Biochemist: The surface this antibody Fv covers is a largely helical face of the PTS system cellobiose-specific IIA component from Breznakia.

The target sequence is MNEEIVEQAMTIILHAGNAKATVIEAMNAFVENNDVEMVKNKIDEAGKELGKAHEIQTSLLFDEMQGKDSKVGILMVHAQDHFMNAITIRDLANIMIQMAERKQ

The starting design is VH: QVQLVQSGAEVRKPGASVTVSCKTSGYTDDAGSDVWVRQAPGQGLEWMGVILLGVGKAYFAQKFKGRVTLTRDTSTSTVFMELSSLRSDDTAIYYCARTVFVLTVRHPRSVVAFWGQGTLVTVSS VL: DIVMTQSPLSLPVTPGEAASISCRSSQSVVDFNGAVYLDWYLQKPGQSPQLLIYLASNRFTGVPHRFSGSGSGTEFTLKISRVEAEDVGVYYCMQDLAPYTFGQGTKVEIK

Computed backbone of the complex, before any changes:
């Protein structure tokens, strides 16, 4: 695995981790303050962070198109796991907020 | 919402170069792509290249590699497409388009969603 | 390159009738996770293309429900349940799994 692939994988992990943390912290605060608008804003913030990770994936696809042999290593697989987990957490939080709105 | 406004029509002679600008306004993500597509008279759509706005990398269809350059000016939210060594068969309408990042339950992806108005480039002797 | 082949290339329709457009890819446009990289565009006369359907079956914002998409793997269909006069134009499928490639277009017009 070359140095650029390692940096790309670590950057995906960073953006995914930031998105996940943003949503989880917002949901924990929501338990105390019931602030639906704060959570919606944090969900949007997390979505933008996930877009940054996706752009790195897109660059890897286009590099491969231009003949670069991008081998999938364990680190990049690990980065994808973080990315998909963060997306799932964001989606669940969005559903939970909608459920909370209906009870009020 | 998101609008893409392209520069006006251009007329060039064979062998010259042309630059088409594409200014984006409205809500924009830090990540996303400007995709360039052309349409010759009476013909279908043909992809030319893409610039990834966050990472700053550009990629081109093989047909245009070496003749097309994509650059950006982040201060004005403008992308520039330059096509060099023009031929008469480069006469076409040139479009810029912008992706949006969509999240589905299983499949995050960028979708080419917003299109500029098109710029006619005519190459004639 | 992934070649996209549309049929028919010309589709005259009577207003109120259903219309169906096929798109076939030279290889699968479904990724490892099952995402389908197939989008549909309409280019009305004198206008820029506009997105109708993404991921084979999802309507883009503001697209009427009479438009629906289906398919997977290499075969895809766009259906218009009741064609209206405003639906005339050229319909393109596009794959974006690898470099973007468009079908040849299907011209829909009122007969």
């Amino acid at each position: 695995m070359n140095e650029e692939i390692v940096e790309q994988a670590m950057t995906i992990i960073l953006h995914a981790g930031n998105a996940k943390a943003t949503v989880i912290e917002a949901m924990n605060a929501f338990v105390e303050n019931n602030d639906v608008e704060m959570v919606k804003n944090k969900i949007d913030e997390a979505g933008k962070e996930l877009g940054k990770a996706h752009e790195i994936q897109t660059s890897l696809l286009f590099d491969e198109m231009q003949g670069k042999d991008s081998k999938v290593g364990i680190l990049m697989v690990h980065a994808q796991d973080h990315f998909m987990n963060a997306i799932t957490i964001r989606d669940l939080a969005n559903i939970m907020i909608q459920m909370a709105e209906r009870k009020q | 919402q998101v609008q893409l406004v392209q520069s006006g029509a251009e007329v060039r002679k064979p062998g010259a170069s042309v630059t088409v600008s594409c200014k984006t306004s409205g809500y924009t993500d830090d990540a996303g792509s400007d995709v360039w597509v052309r349409q010759a008279p009476g013909q279908g759509l043909e992809w030319m290249g893409v610039i990834l706005l966050g990472v700053g990398k550009a990629y081109f269809a093989q047909k245009f590699k070496g003749r097309v350059t994509l650059t950006r000016d982040t201060s004005t939210s403008t992308v520039f497409m330059e096509l060099s060594s023009l031929r008469s068969d480069d006469t076409a309408i040139y479009y810029c388009a912008r992706t949006v990042f969509v999240l589905t339950v299983r499949h995050p992806r960028s979708v080419v969603a917003f299109w500029g108005q098109g710029t006619l480039v005519t190459v004639s002797s | 390159d992934i070649v996209m082949t549309q049929s028919p290339l010309s589709l005259p329709v009577t207003p109120g009738e259903a219309a169906s457009i096929s798109c076939r890819s030279s290889q699968s446009v479904v990724d490892f996770n099952g995402a389908v990289y197939l989008d549909w565009y309409l280019q009305k006369p004198g206008q820029s293309p506009q997105l109708l359907i993404y991921l084979a079956s999802n309507r883009f914002t503001g697209v009427p429900h009479r438009f629906s998409g289906s398919g997977s793997g290499t075969e895809f269909t766009l259906k218009i349940s009741r064609v209206e006069a405003e639906d005339v134009g050229v319909y393109y499928c596009m794959q974006d799994l690898a470099p973007y490639t468009f079908g040849q277009g299907t011209k829909v017009e009122i007969k």

Structural biologist: Every structure and binding verdict here is computed, with no measurement behind it. Numbering runs sequentially along each chain.

Biochemist: First come heavy-chain Tyr59Arg and light-chain Pro99Ile. The tyrosine hydrogen-bonds to target Ser59 and Asp63 and rests on Phe62 and Gln66; the proline touches target Met65. How does the pair look?

Structural biologist: Poor; predicted binding deteriorates. The arginine forms a salt bridge with target Asp63 and the isoleucine adds Phe62, but heavy-chain Trp47 leaves that ring. The contacts don't single out a cause.

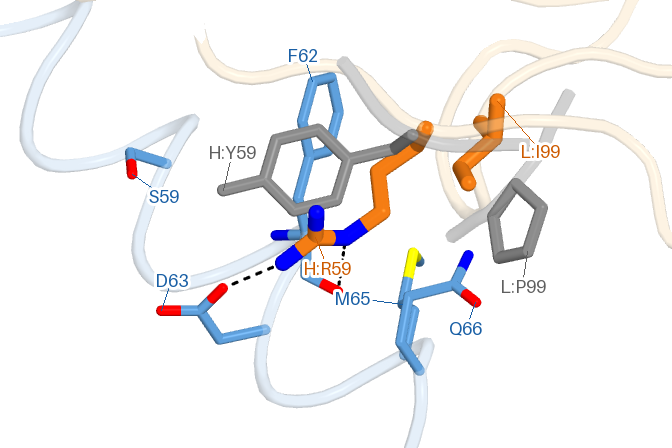
Heavy-chain Tyr59Arg and light-chain Pro99Ile near target Phe62, Asp63 and Met65, with old side chains gray, new ones orange and target residues blue. Only one of the repeated predictions is pictured each time, with dashes for its possible hydrogen bonds; only those that persist from model to model count as bonds in the text.

Biochemist: Could heavy-chain Leu53Val, Gly54Ala, Tyr59Ser and Arg109Ala cost some grip? The first two positions bond to target Glu55 through their backbones, Tyr59 covers the target's Phe62 patch, and Arg109 grazes target His54.

Structural biologist: Yes, the modelled grip loosens. The serine retains only target Phe62, and the valine loses the Glu55 bond. Either loss may contribute.

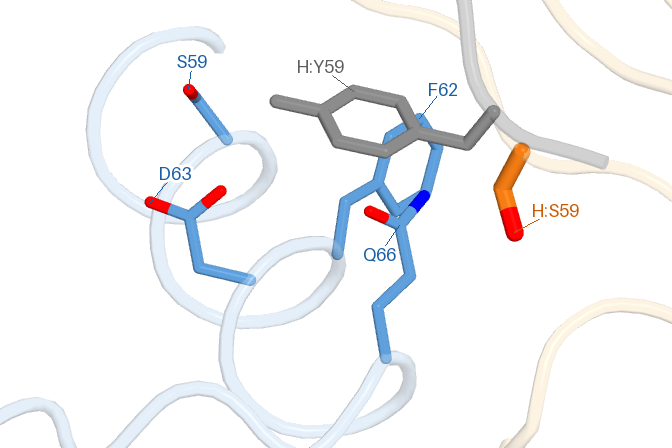
Heavy-chain Tyr59Ser beside target Ser59, Phe62, Asp63 and Gln66.

Biochemist: Heavy-chain Leu103, in CDR-H3, lies against target Ile87 and Arg90. Is Leu103Thr stronger or weaker than the running best?

Structural biologist: Neither; it is predicted to be about on par. Threonine hydrogen-bonds to target Arg90, perhaps offsetting the lost packing.

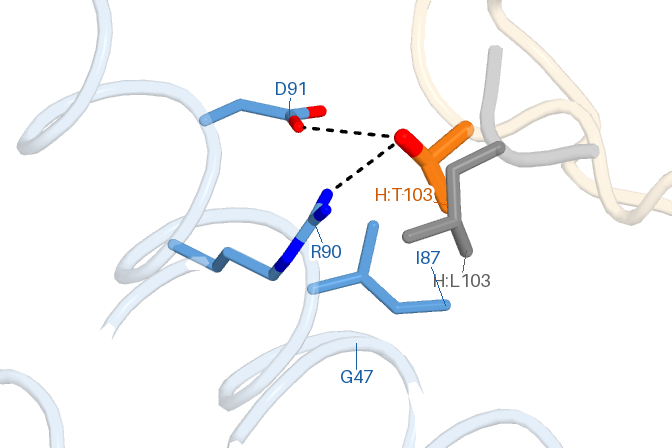
Heavy-chain Leu103Thr near target Ile87, Arg90 and Asp91.

Biochemist: Would heavy-chain Tyr59Ile, Phe101Trp, Leu103Tyr and Arg109Leu hurt the grip? Three of these positions we have met; Phe101 sits on target Leu50, Gly51 and His54.

Structural biologist: Yes, expected binding weakens greatly, and no reliable pose emerges. Two larger side chains might crowd CDR-H3, but that is conjecture.

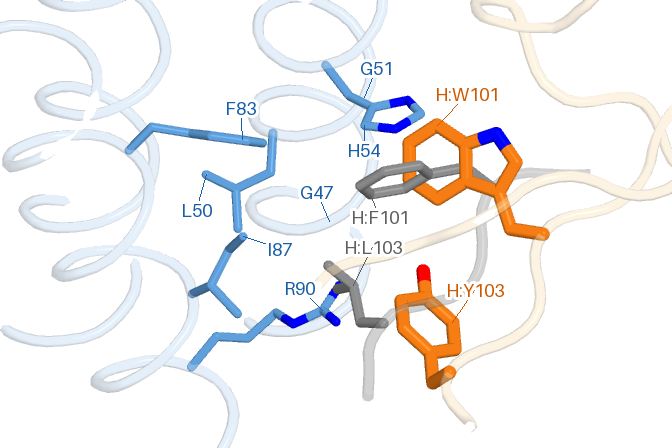
Heavy-chain Phe101Trp and Leu103Tyr with target Leu50, Gly51, His54, Ile87 and Arg90.

Biochemist: Would heavy-chain Tyr59Leu alone, giving up the hydrogen bonds to target Ser59 and Asp63, be a gain or a loss?

Structural biologist: Neither one, by prediction. Leucine still covers target Phe62 and Gln66, while heavy-chain Lys57 picks up a bond to target Ser59. The tyrosine's polar contacts seem dispensable.

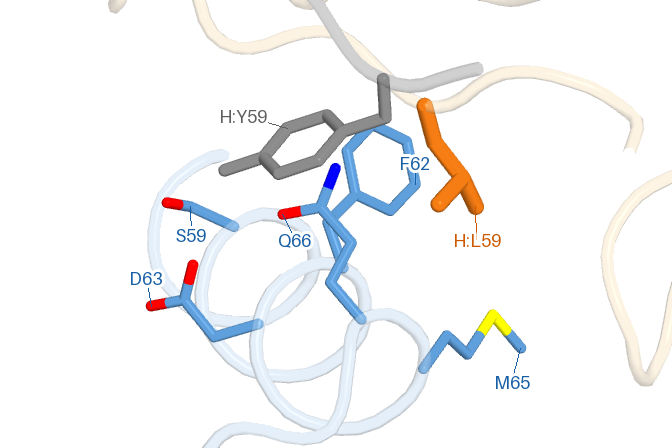
Heavy-chain Tyr59Leu beside target Ser59, Phe62, Asp63 and Gln66.

Biochemist: True or false: heavy-chain Phe101Tyr, adding a hydroxyl to the ring on target Leu50, Gly51 and His54, strengthens predicted binding.

Structural biologist: False; computed binding gets weaker. The ring loses target Leu50 and gains no hydrogen bond, so the hydroxyl probably suits this nonpolar spot poorly.

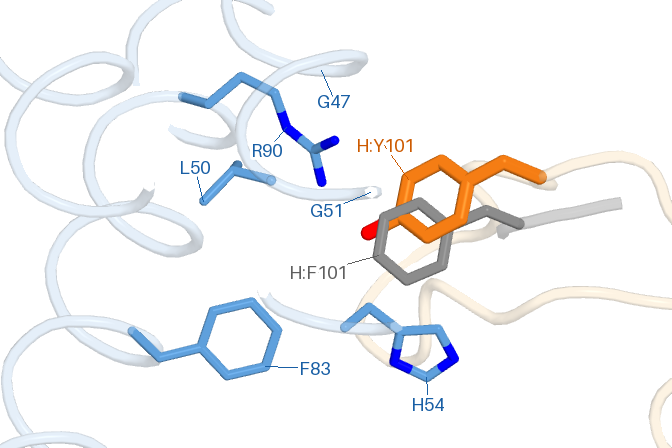
Heavy-chain Phe101Tyr near target Leu50, Gly51 and His54.

Biochemist: Next are heavy-chain Asp30Asn, Val55Thr, Lys57Glu and Tyr59Leu. Asp30 skims target Lys52 and Glu55, Val55 holds Glu55, Lys57 pairs with target Glu4 and Asp63, and Tyr59 covers target Phe62. How does that look?

Structural biologist: Very poor; predicted binding falls sharply, with no trustworthy pose. I suspect the glutamate, which would face two target acids, though it is never tested alone.

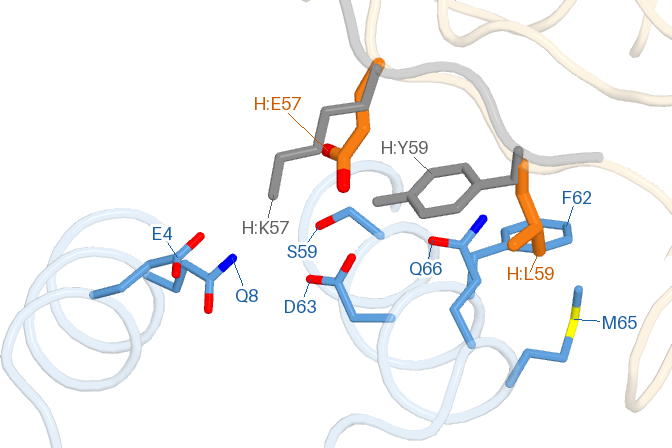
Heavy-chain Tyr59Leu and Lys57Glu, laid onto the earlier design's pose, near target Glu4, Phe62 and Asp63.

Biochemist: Heavy-chain Leu53 bonds to target Glu55 through its backbone. Could Leu53Val alone cost some grip?

Structural biologist: No, the modelled grip stays as before. The bond survives here, as a backbone contact can, suggesting that valine by itself doesn't explain the earlier setback.

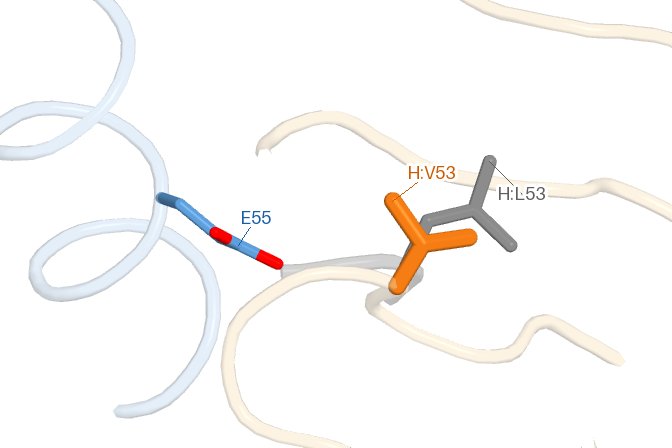
Heavy-chain Leu53Val beside target Glu55.

Biochemist: Heavy-chain Leu52 nestles against target Glu55, Thr58 and Ser59, while light-chain Leu97 brushes target Leu61. Is the variant with heavy-chain Leu52Tyr and light-chain Leu97Phe stronger or weaker?

Structural biologist: Far weaker in the prediction, and its placement is uncertain. Either ring might be too bulky. The starting design remains the running best.

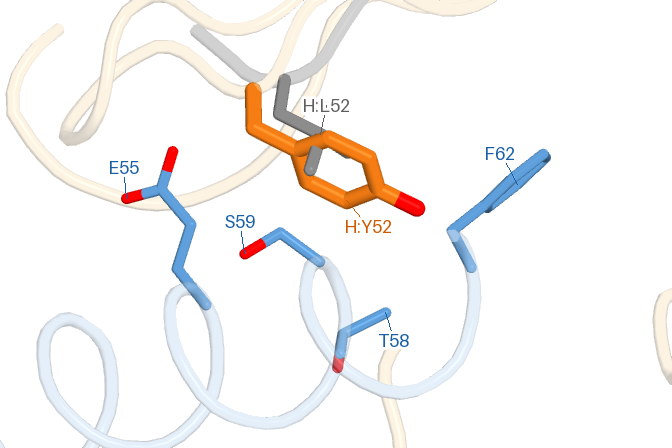
Heavy-chain Leu52Tyr with target Glu55, Thr58, Ser59 and Phe62.

Biochemist: Heavy-chain Gly54, in CDR-H2, offers only a backbone bond to target Glu55. Would Gly54Phe hurt the grip?

Structural biologist: No, it is predicted to improve it, and becomes the running best. The bond persists, and the ring lies on target Lys52, probably burying that side chain's hydrocarbon stem. Heavy-chain Thr28 and Asp29 also engage target Lys48, and heavy-chain Gly32 bonds to target Glu55.

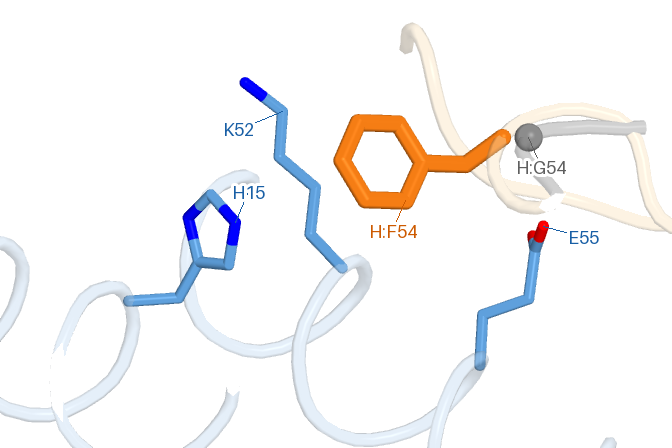
Heavy-chain Gly54Phe near target His15, Lys52 and Glu55.

Biochemist: Would heavy-chain Phe54Asp with Thr104Arg be a gain or a loss? The ring rests on target Lys52; the threonine hardly reaches target Ile87 and Asp91.

Structural biologist: A large predicted loss. The arginine finds no steady partner, and the contacts with target Lys48 vanish. The aspartate gives up the packing and approaches target Glu55, so repulsion plausibly contributes.

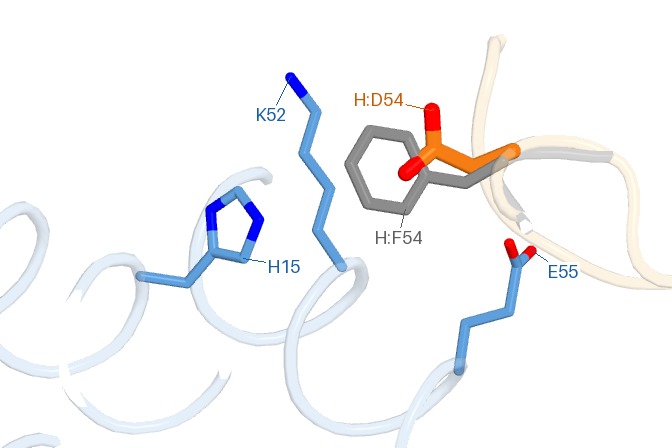
Heavy-chain Phe54Asp near target His15, Lys52 and Glu55.

Biochemist: True or false: heavy-chain Ala58Thr, Arg106Gly and Ser110Trp with light-chain Ala98Glu strengthen predicted binding. The first two have no lasting target contact; the others graze target His54 and Met65, respectively.

Structural biologist: True, computed binding improves, and all four carry forward. The tryptophan covers target Gly51 and His54 and bonds to the Gly51 backbone; a helical glycine likely leaves room for a flat ring. The new glycine bonds to target Asp91, the glutamate touches Met65, and the threonine stays clear. Credit can't be divided, and the gain comes despite losing target Lys48.

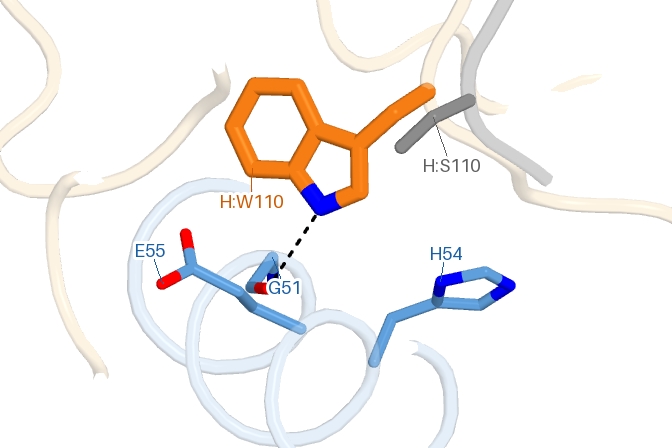
Heavy-chain Ser110Trp beside target Gly51, His54 and Glu55.

Biochemist: How do heavy-chain Phe54Thr, Tyr59Arg, Thr104Ile and Trp110Ser look? The three rings currently cover target His15 and Lys52, the Phe62 patch, and Gly51 and His54, respectively; Thr104 just reaches target Arg90.

Structural biologist: Very poor; modelled binding deteriorates steeply. The new threonine and serine hydrogen-bond to target Glu55 and His54, the arginine touches Phe62 and Met65, and the isoleucine finds no partner. Those bonds apparently can't repay the removal of three rings.

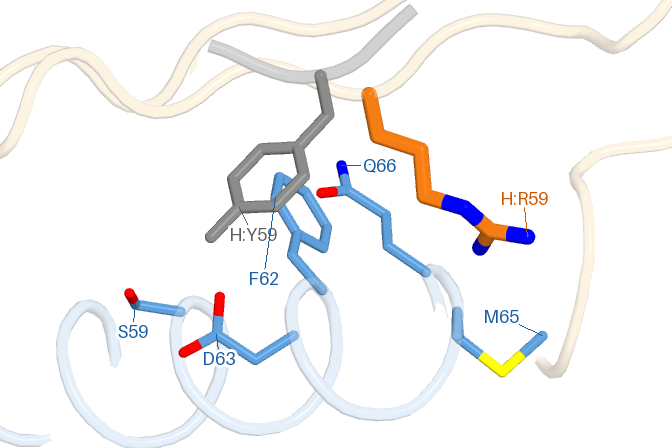
Heavy-chain Tyr59Arg near target Phe62, Asp63, Met65 and Gln66.

Biochemist: Could heavy-chain Ser33Leu with light-chain Pro99Gly cost some grip? The serine has no steady contact, while the proline now leans on target Phe62 and Met65.

Structural biologist: No, the predicted grip tightens, giving a new running best. The leucine reaches target Thr58. The glycine makes little contact, but heavy-chain Trp47 meets target Phe62, and CDR-H3 packs against target Ile87 and His54 while losing its Asp91 bond. Added nonpolar contact may explain it, though neither replacement is isolated.

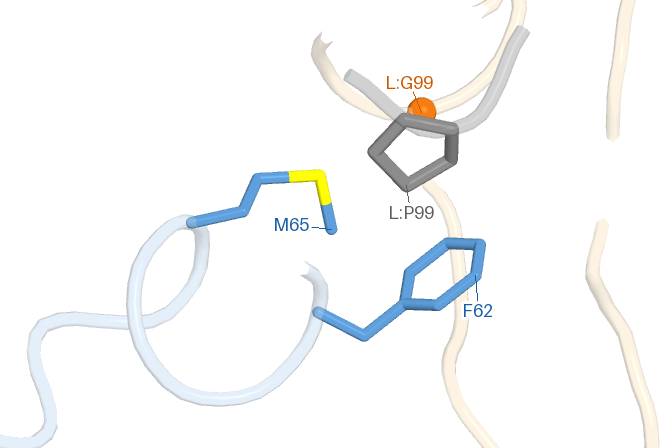
Light-chain Pro99Gly beside target Phe62 and Met65.

Biochemist: Take heavy-chain Leu52Tyr and Phe54Asp with light-chain Gly99Glu and Tyr100Trp. The leucine touches target Glu55 and Ser59, the phenylalanine His15 and Lys52; the tyrosine rests on target Phe62, which the glycine skims. Stronger or weaker than the running best?

Structural biologist: Much weaker, by prediction. The new tyrosine, glutamate and tryptophan all touch target Phe62, but heavy-chain Val50 loses it. The aspartate again sits near target Glu55, making repulsion and the missing ring reasonable suspects.

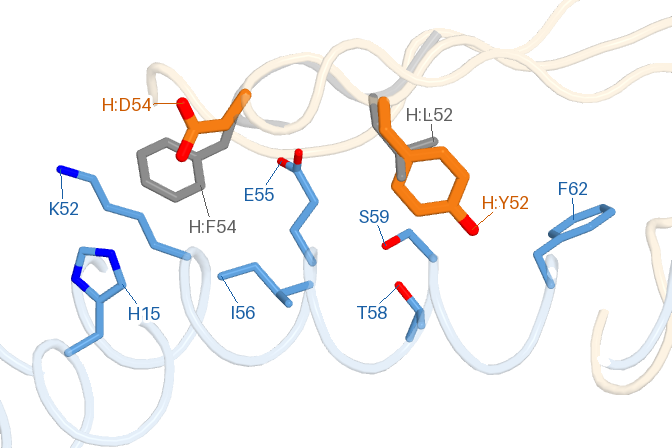
Heavy-chain Leu52Tyr and Phe54Asp near target His15, Lys52, Glu55 and Phe62.

Biochemist: Which design is best overall?

Structural biologist: The one with heavy-chain Ser33Leu, Gly54Phe, Ala58Thr, Arg106Gly and Ser110Trp, plus light-chain Ala98Glu and Pro99Gly. It is predicted to bind far better than the start, with a confidently modelled interface.

Its sequence is VH: QVQLVQSGAEVRKPGASVTVSCKTSGYTDDAGLDVWVRQAPGQGLEWMGVILLFVGKTYFAQKFKGRVTLTRDTSTSTVFMELSSLRSDDTAIYYCARTVFVLTVGHPRWVVAFWGQGTLVTVSS VL: DIVMTQSPLSLPVTPGEAASISCRSSQSVVDFNGAVYLDWYLQKPGQSPQLLIYLASNRFTGVPHRFSGSGSGTEFTLKISRVEAEDVGVYYCMQDLEGYTFGQGTKVEIK

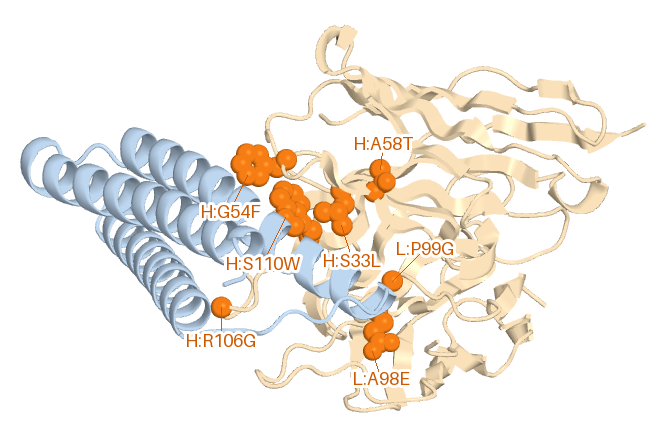
The whole final complex, target pale blue and binder pale orange, with side chains that differ from the start as orange spheres.

Biochemist: So what does this target want from a binder?

Structural biologist: The predictions favor nonpolar cover along its helix, with heavy-chain backbone bonds anchoring target Glu55. On the heavy chain, they favor Phe54 over target His15 and Lys52, Phe101 against target Leu50, and Lys57 facing target Glu4 and Asp63. Heavy-chain Trp110 on target Gly51 and His54, and Leu33 on target Thr58, also look useful, though each arrives alongside other replacements.

Target Phe62 is surrounded by heavy-chain Trp47, Val50 and Tyr59 and light-chain Tyr100. Heavy-chain position 59 also accepts leucine, 53 valine and 103 threonine.

The clearest thing to avoid is tyrosine at heavy-chain 101. On evidence from combined replacements only, the predictions also disfavor acids at heavy-chain 54 and 57, tyrosine at 52, arginine at 59, and trading interface rings for small polar side chains.